Q: What are the starting molecules?

A: The target is an MPN domain-containing protein, possibly just one domain of it: MIVLDNDVQKIIVQHAVDTYPDECCGFLYGNEDSNGRRIISLARVVKNAKDGDKGRRFEISPQDYIAAEKYAEEQQLELLGVYHSHPDHPAIPSEHDRAAAQPFFSYLIISVNNKEPGAIRSWRLNDDGQFDEENNHLITM

The binder is a nanobody, numbered sequentially rather than by an antibody scheme: QVQLQESGGGLVQPGGSLRLSCAASGSIYREYPLGWYRQPPGKQREWVATIFLSGRTYYADSVKGRFAISRDNAKNTVYLQMNDLKPEDTAVYYCNAAFSTDNSWGQGTQVTVSS

Structure prediction before any mutation:
Amino acid sequence: MIVLDNDVQKIIVQHAVDTYPDECCGFLYGNEDSNGRRIISLARVVKNAKDGDKGRRFEISPQDYIAAEKYAEEQQLELLGVYHSHPDHPAIPSEHDRAAAQPFFSYLIISVNNKEPGAIRSWRLNDDGQFDEENNHLITM
Amino acid sequence: QVQLQESGGGLVQPGGSLRLSCAASGSIYREYPLGWYRQPPGKQREWVATIFLSGRTYYADSVKGRFAISRDNAKNTVYLQMNDLKPEDTAVYYCNAAFSTDNSWGQGTQVTVSS
């Protein structure tokens, strides 16, 4: 289960809309409680490093992953996941998303349809290397 | 040349224990989180556990509570302590860096759990 603070949700939505029709991406920071719930209290924008087709793909450099882990330590938070947007596509991970995914991260996807924000859904790799949607609601309304 | 070297595999009975070692080059050890992966017979390689530079650990659901990943900074070595081993833990075990796009897998170390 993943829960976004309101400010985090606002940042992610605005970033996705502003980047449309390209995919945006960024990092999710927070803490995991004793029940395995992930509370996301900070989001940080990162450059989509994909050469070429950013409308259908995103990429985060190895250096940006390492910098994000260092930032988490400095903030006394945990690096818990990545968000990215799907312009004009559902908030469902692609095969490219699956192939690039880390098993310990939550993957938050926001759809943006014709500049309007849509669904936000969260996904994690299971032991078979396939995405399962994280249980319960991604957003506390 | 060789940046990661696995060792410690062997034959063990169900319920037994084994400790795997991953000796890493100093640069890989200091710069990247390190993880254990395994390839069971006839299956794709799967993630087992990862340890971050901070010491924070993550585990696959199938091994939580039975396996423990740790690191020894003095030896640039990551360990996988495997307890309560089951036949389904039989696999070749590999270590590798997280976040790397390099598909440089070592030879691995064979773990066989058999009655």
């Amino acid at each position: 289960m993943i829960v976004l603070d309101n400010d985090v949700q606002k940042i992610i939505v605005q970033h996705a809309v502003d980047t449309y029709p390209d995919e945006c991406c960024g990092f999710l920071y927070g803490n995991e409680d004793s029940n395995g719930r992930r509370i996301i209290s900070l989001a940080r924008v990162v450059k989509n490093a994909k050469d070429g087709d950013k409308g259908r793909r995103f990429e985060i450099s190895p250096q940006d992953y390492i910098a994000a882990e260092k930032y988490a330590e400095e903030q006394q938070l945990e690096l818990l996941g990545v968000y990215h947007s799907h312009p004009d596509h559902p908030a469902i991970p692609s095969e490219h998303d699956r192939a690039a995914a880390q098993p310990f991260f939550s993957y938050l996807i926001i759809s943006v349809n014709n500049k309007e924000p849509g669904a936000i859904r969260s996904w994690r790799l299971n032991d078979d290397g396939q995405f399962d949607e994280e249980n319960n609601h991604l957003i506390t309304m | 040349q060789v940046q990661l070297q696995e060792s410690g595999g062997g034959l063990v009975q169900p319920g037994g224990s084994l400790r795997l070692s991953c000796a890493a080059s100093g640069s890989i050890y200091r710069e990247y989180p390190l993880g254990w992966y395994r390839q069971p017979p006839g299956k794709q390689r799967e993630w087992v556990a990862t340890i971050f530079l901070s010491g924070r650990t993550y585990y696959a659901d199938s091994v939580k509570g039975r396996f423990a990943i740790s690191r020894d900074n003095a030896k640039n070595t990551v360990y996988l302590q495997m307890n309560d081993l089951k036949p389904e833990d039989t696999a070749v075990y590999y270590c590798n860096a997280a976040f790397s796009t390099d598909n440089s897998w070592g030879q691995g170390t064979q773990v066989t759990v058999s009655s």

All structures and binding outcomes here are computed, not measured.

Q: How does the starting design sit?

A: The binder's Trp47, Thr50, Phe52, Tyr58, Ala98 and Phe99 gather around a target loop holding Pro103 and Phe104. Along a target helix, binder Tyr32 meets Ile66, Phe52 meets Glu69 and Ser54 meets Glu73. Binder Arg56 forms a salt bridge with target Glu78, while framework Asp61 and Ser62 hydrogen-bond to target Asp127. Each design changes the binder and is compared with the parent, the best so far.

Q: Does Y29F/Y32F push affinity up or down?

A: Up, by prediction, and this becomes the parent. Both changes remove a hydroxyl from CDR1. Position 29 has no lasting target contact either way, and Phe32 rests on target Ile66 as tyrosine did. Binder Trp47 also gains contact with target Phe104. Packing may be slightly better, but neither change can be credited alone.

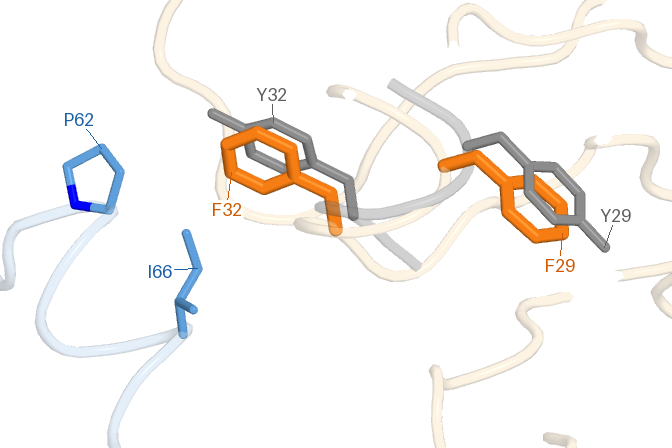
Y29F/Y32F near target Pro62 and Ile66, with old side chains gray, new ones orange and target residues blue. These views use one predicted model apiece and draw its polar contacts as dashes; the description keeps to bonds found in a majority of the models.

Q: Which way does T50V/L53F/Y58T shift affinity?

A: Sharply downward, the prediction says. In CDR2, Val50 and Thr58 still touch target Phe104, but the hydrogen bond from Tyr58 to target Glu78 goes. Phe53 lies against target Glu69 and Lys70, without leucine's backbone hydrogen bond to Glu69. Those lost bonds may explain the drop.

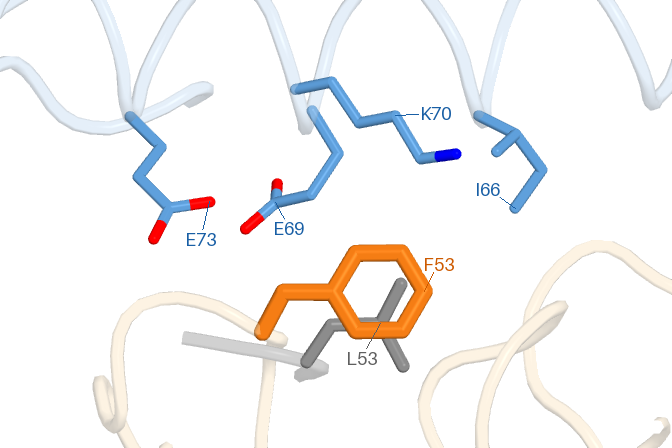
L53F with target Ile66, Glu69, Lys70 and Glu73.

Q: Is F32Y/Y58N/S100L a gain in affinity?

A: No, predicted affinity falls steeply, and no reliable pose emerges. In the parent, Phe32 touches target Ile66, and Ser100 in CDR3 has no stable contact. Asparagine may be too short to replace Tyr58 against target Glu78 and Phe104, though the changes can't be separated.

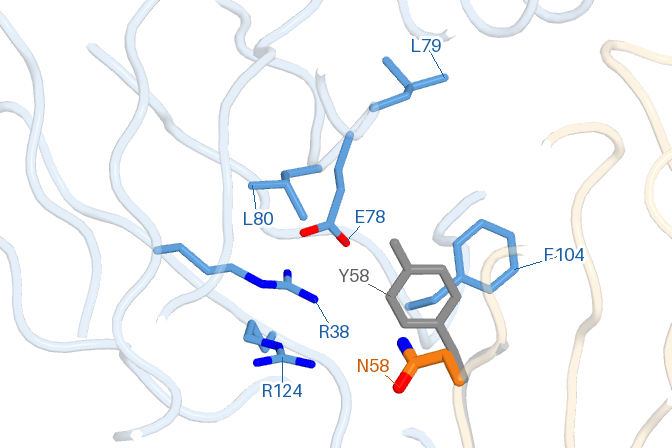
Y58N overlaid on the parent's pose, near target Arg38, Glu78 and Phe104.

Q: What's your view of T50I/Y58L, up or down?

A: Far down in the modelling, with no trustworthy placement. Both parent residues contact target Phe104, so greasier replacements might seem suitable. But isoleucine adds bulk, and leucine cannot hydrogen-bond to target Glu78. Either could matter.

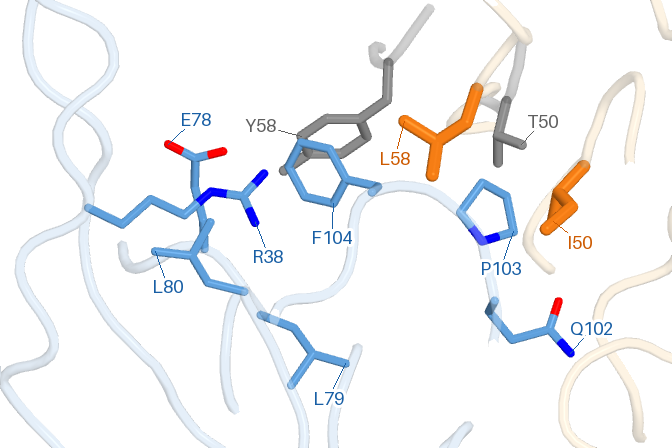
T50I/Y58L near target Glu78, Pro103 and Phe104.

Q: Predict the direction for Y58K.

A: Upward; affinity likely rises, and this is the new parent. Lysine keeps the contact with target Phe104 and replaces tyrosine's hydrogen bond with salt bridges to target Glu32 and Glu78. These apparently outweigh the like charge of nearby target Arg38, the loss of binder Leu53's contacts with target Glu69, and a lost backbone bond from binder Ser62 to target Asp127.

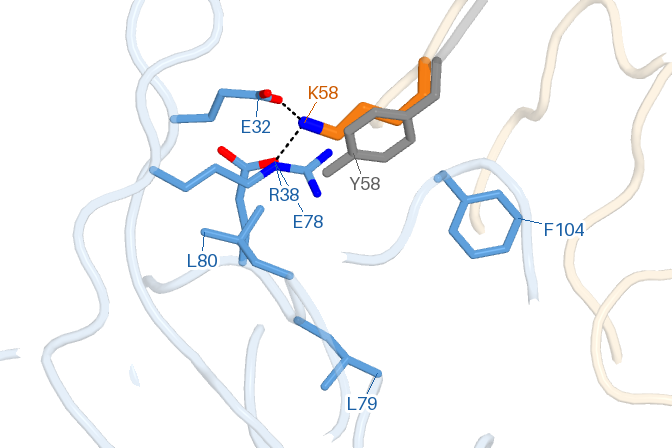
Y58K among target Glu32, Arg38, Glu78 and Phe104.

Q: Does F32Y improve affinity?

A: No, predicted affinity is about unchanged, and the parent stays. Either ring only grazes target Pro62 and Ile66, so the hydroxyl seems to matter little here.

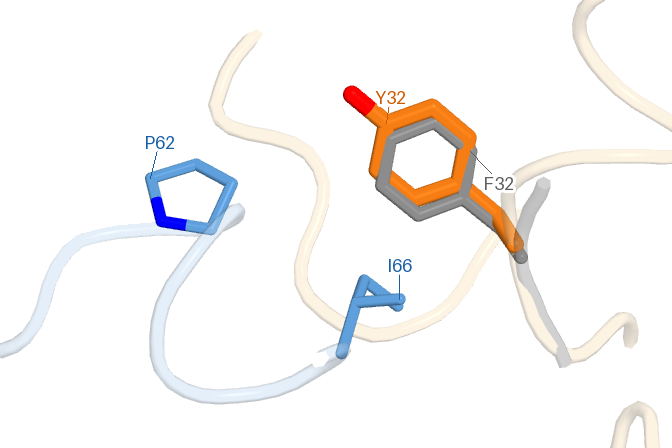
F32Y beside target Pro62 and Ile66.

Q: Would S54G/K58L move affinity up or down?

A: Down, by a large predicted margin. Gly54 trades serine's packing on target Glu73 for a backbone hydrogen bond. Leu58 still touches target Phe104 but forfeits the salt bridges, and binder Ala98 slips off Phe104. The missing charge is a plausible cause, though not isolated.

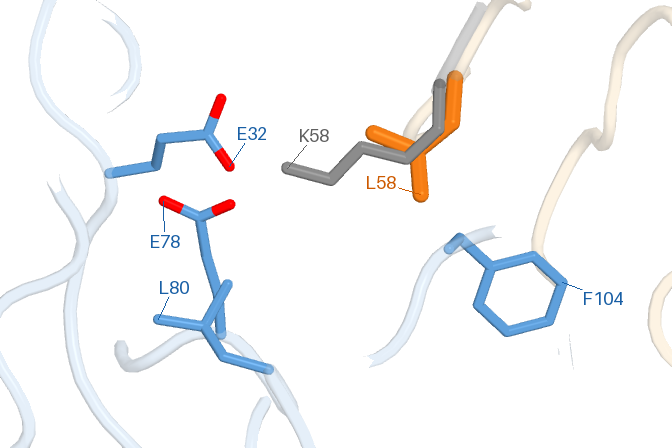
K58L with target Glu32, Glu78, Leu80 and Phe104.

Q: In which direction does F32L take affinity?

A: Downward; it likely drops. Leucine packs against target Ile66, whereas phenylalanine brushes both Ile66 and Pro62. The contacts don't clearly explain this, though the tolerance of tyrosine suggests a preference for a ring.

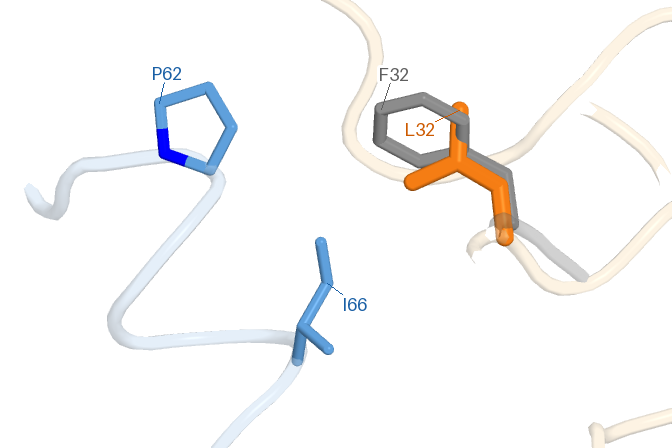
F32L beside target Pro62 and Ile66.

Q: Is F52Y/T101S an affinity-raising pair?

A: No, the predicted loss is large and the pose uncertain. The parent's Phe52 lies against target Glu69 and Phe104, and its Thr101 against target Pro62. An added hydroxyl might crowd the first site, or a missing methyl loosen the second.

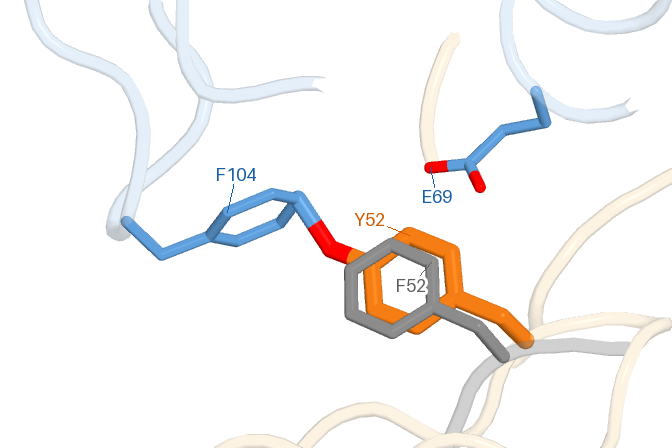
F52Y with target Glu69 and Phe104.

Q: And E31Y, up or down?

A: Strongly down, as modelled, with no dependable pose. Glu31 in CDR1 only skims target Ile66, so its contacts don't account for so large an effect.

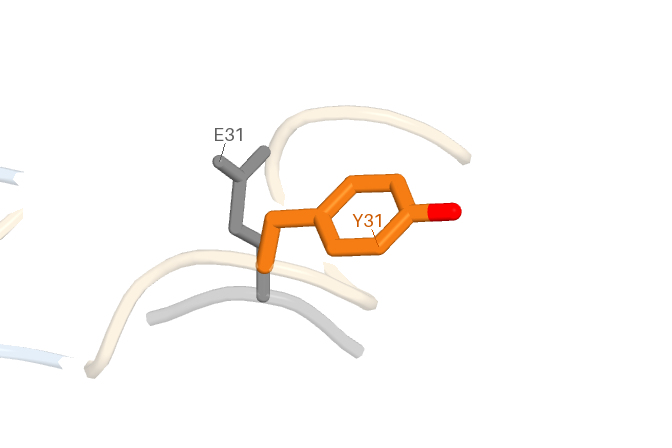
E31Y, with no target residue close enough to be drawn.

Q: What shift do you expect from F52M/K58Y/N103G?

A: A large downward one is expected. Met52 keeps contact with target Glu69 and Phe104, and binder position 103 stays off the interface. Tyr58 touches Phe104 but gives up the salt bridges, perhaps the main cost. Binder Ala98 also loses Phe104, and binder Asp61 nears the like-charged target Asp127.

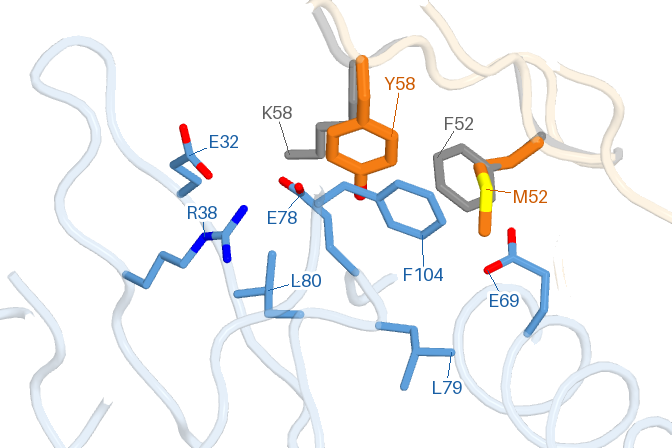
F52M/K58Y near target Glu32, Glu69, Glu78 and Phe104.

Q: Does E31F/F52M/F99G gain affinity?

A: No, it greatly reduces predicted affinity and leaves no convincing pose. Phe99 in CDR3 normally nestles among target Tyr65, Gln102, Phe104 and Phe105, and glycine would leave that space empty. Replacing Glu31 near target Ile66, or Phe52 against target Glu69 and Phe104, may contribute too.

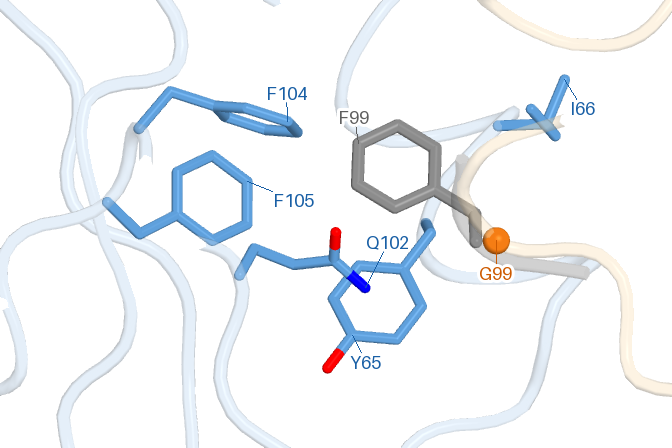
F99G overlaid on the parent's pose, near target Tyr65, Gln102, Phe104 and Phe105.

Q: Does S54Y/A98V/N103G send affinity up or down?

A: Up, in the prediction, making this the parent. Where Ser54 reached only target Glu73, tyrosine spreads across Glu69, Lys70 and Glu73. Binder Leu53 regains its packing and backbone bond with Glu69. Val98 meets target Phe104 as alanine did, and Gly103 makes no steady contact. Broader coverage of the helix probably helps, but the credit may be shared.

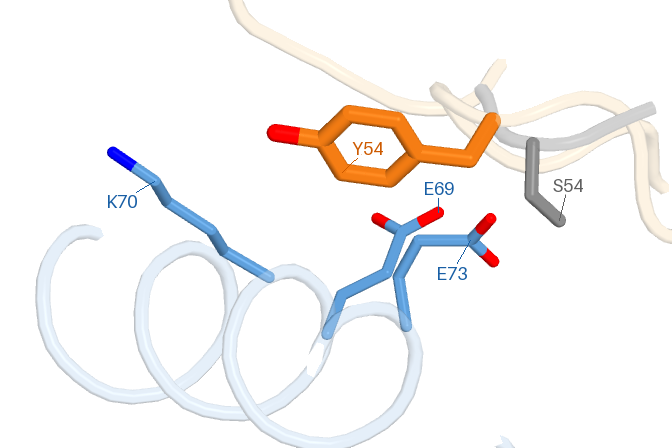
S54Y against target Glu69, Lys70 and Glu73.

Q: Predict the direction for Y54S/F99G.

A: Downward; affinity likely drops a long way, and the binder has no settled placement. This removes the ring covering the target helix and the ring beside target Phe104. Earlier parents docked with Ser54, which points to Gly99 as the greater problem.

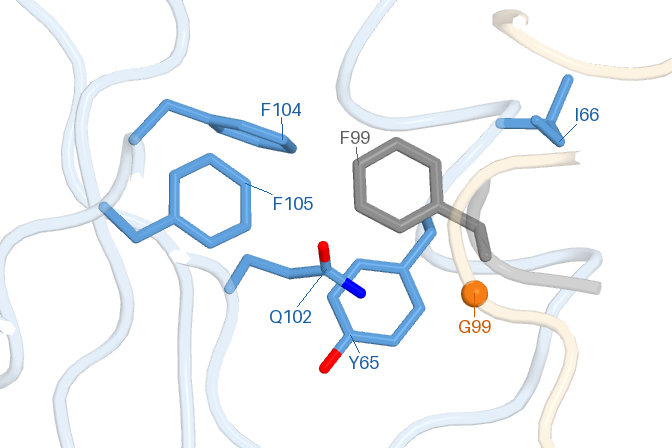
F99G on the parent's pose, with target Tyr65, Ile66, Gln102, Phe104 and Phe105.

Q: Is F99L a gain-of-affinity change?

A: No, computed affinity falls sharply. Leucine still reaches target Tyr65, Gln102 and Phe105 but loses Phe104. This aromatic cluster seems to need phenylalanine's size and flat face, beyond mere hydrophobicity.

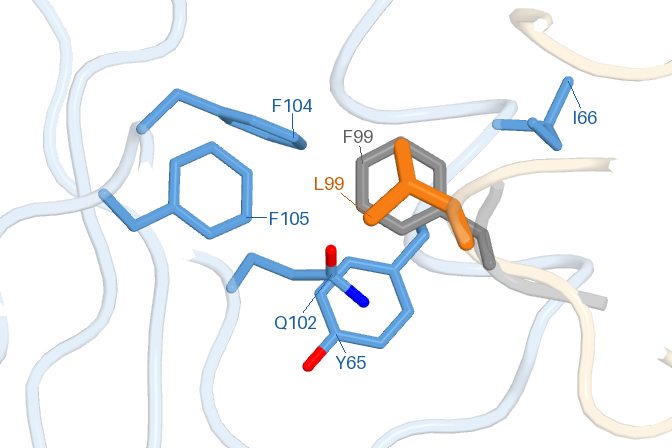
F99L among target Tyr65, Gln102, Phe104 and Phe105.

Q: Your opinion on Y54K, up or down?

A: Down, by prediction. Despite the nearby glutamates, lysine forms no salt bridge and touches only target Glu73, losing Glu69 and Lys70. Binder Leu53 also lets go of Glu69. A broad ring appears more useful here than a positive charge.

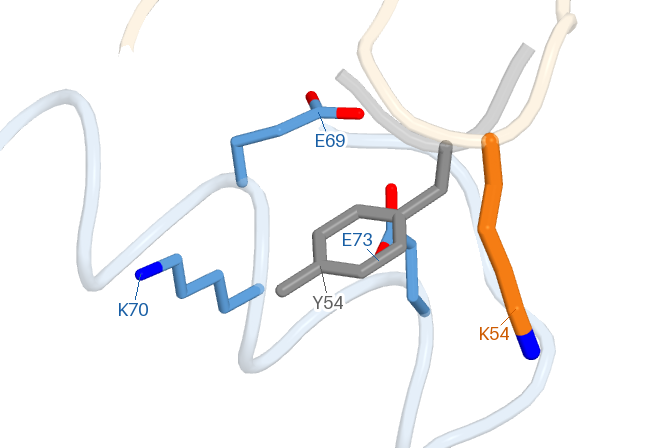
Y54K with target Glu69, Lys70 and Glu73.

Q: Which way does L53S/F99I move affinity?

A: Steeply downward is the prediction, without a credible pose. Serine would shed much of Leu53's packing against target Ile66 and Glu69, while branched isoleucine probably fits Phe99's aromatic surroundings poorly. Their shares are unknown.

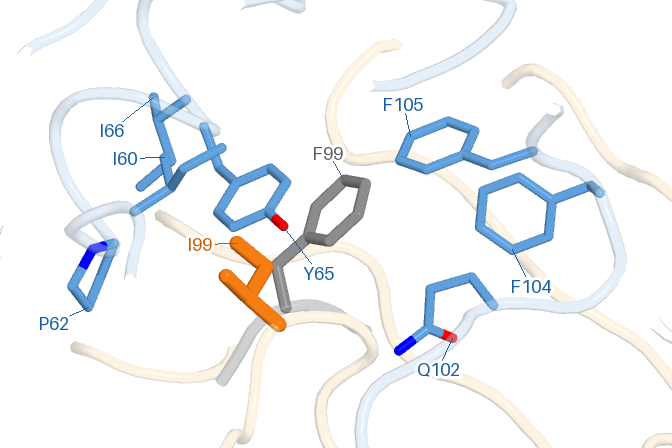
F99I near target Tyr65, Gln102, Phe104 and Phe105.

Q: Which design is best overall?

A: The one carrying Y29F/Y32F/S54Y/Y58K/A98V/N103G. It has a confidently modelled interface and is predicted to bind far better than the start: QVQLQESGGGLVQPGGSLRLSCAASGSIFREFPLGWYRQPPGKQREWVATIFLYGRTKYADSVKGRFAISRDNAKNTVYLQMNDLKPEDTAVYYCNAVFSTDGSWGQGTQVTVSS

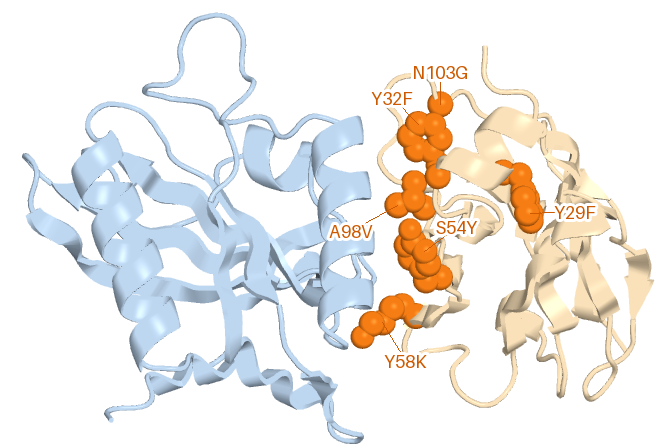
The final complex, with the target pale blue, the binder pale orange and side chains that differ from the start as orange spheres.

Q: What does this target want from a binder?

A: The predictions favor enclosing target Phe104 with binder Trp47, Thr50, Phe52, Lys58, Val98 and Phe99. The clearest preferences are phenylalanine at 99, in the target's aromatic cluster, and lysine at 58, reaching target Glu32 and Glu78. Along the target helix, they favor tyrosine at binder position 54, Leu53 beside it, and either phenylalanine or tyrosine at 32.

They disfavor smaller side chains at 99, leucine at 32, lysine at 54 and tyrosine at 31. Designs giving up Lys58 or altering Thr50, Phe52 or Leu53 also fare poorly in prediction, but always alongside other changes, so those warnings are less certain.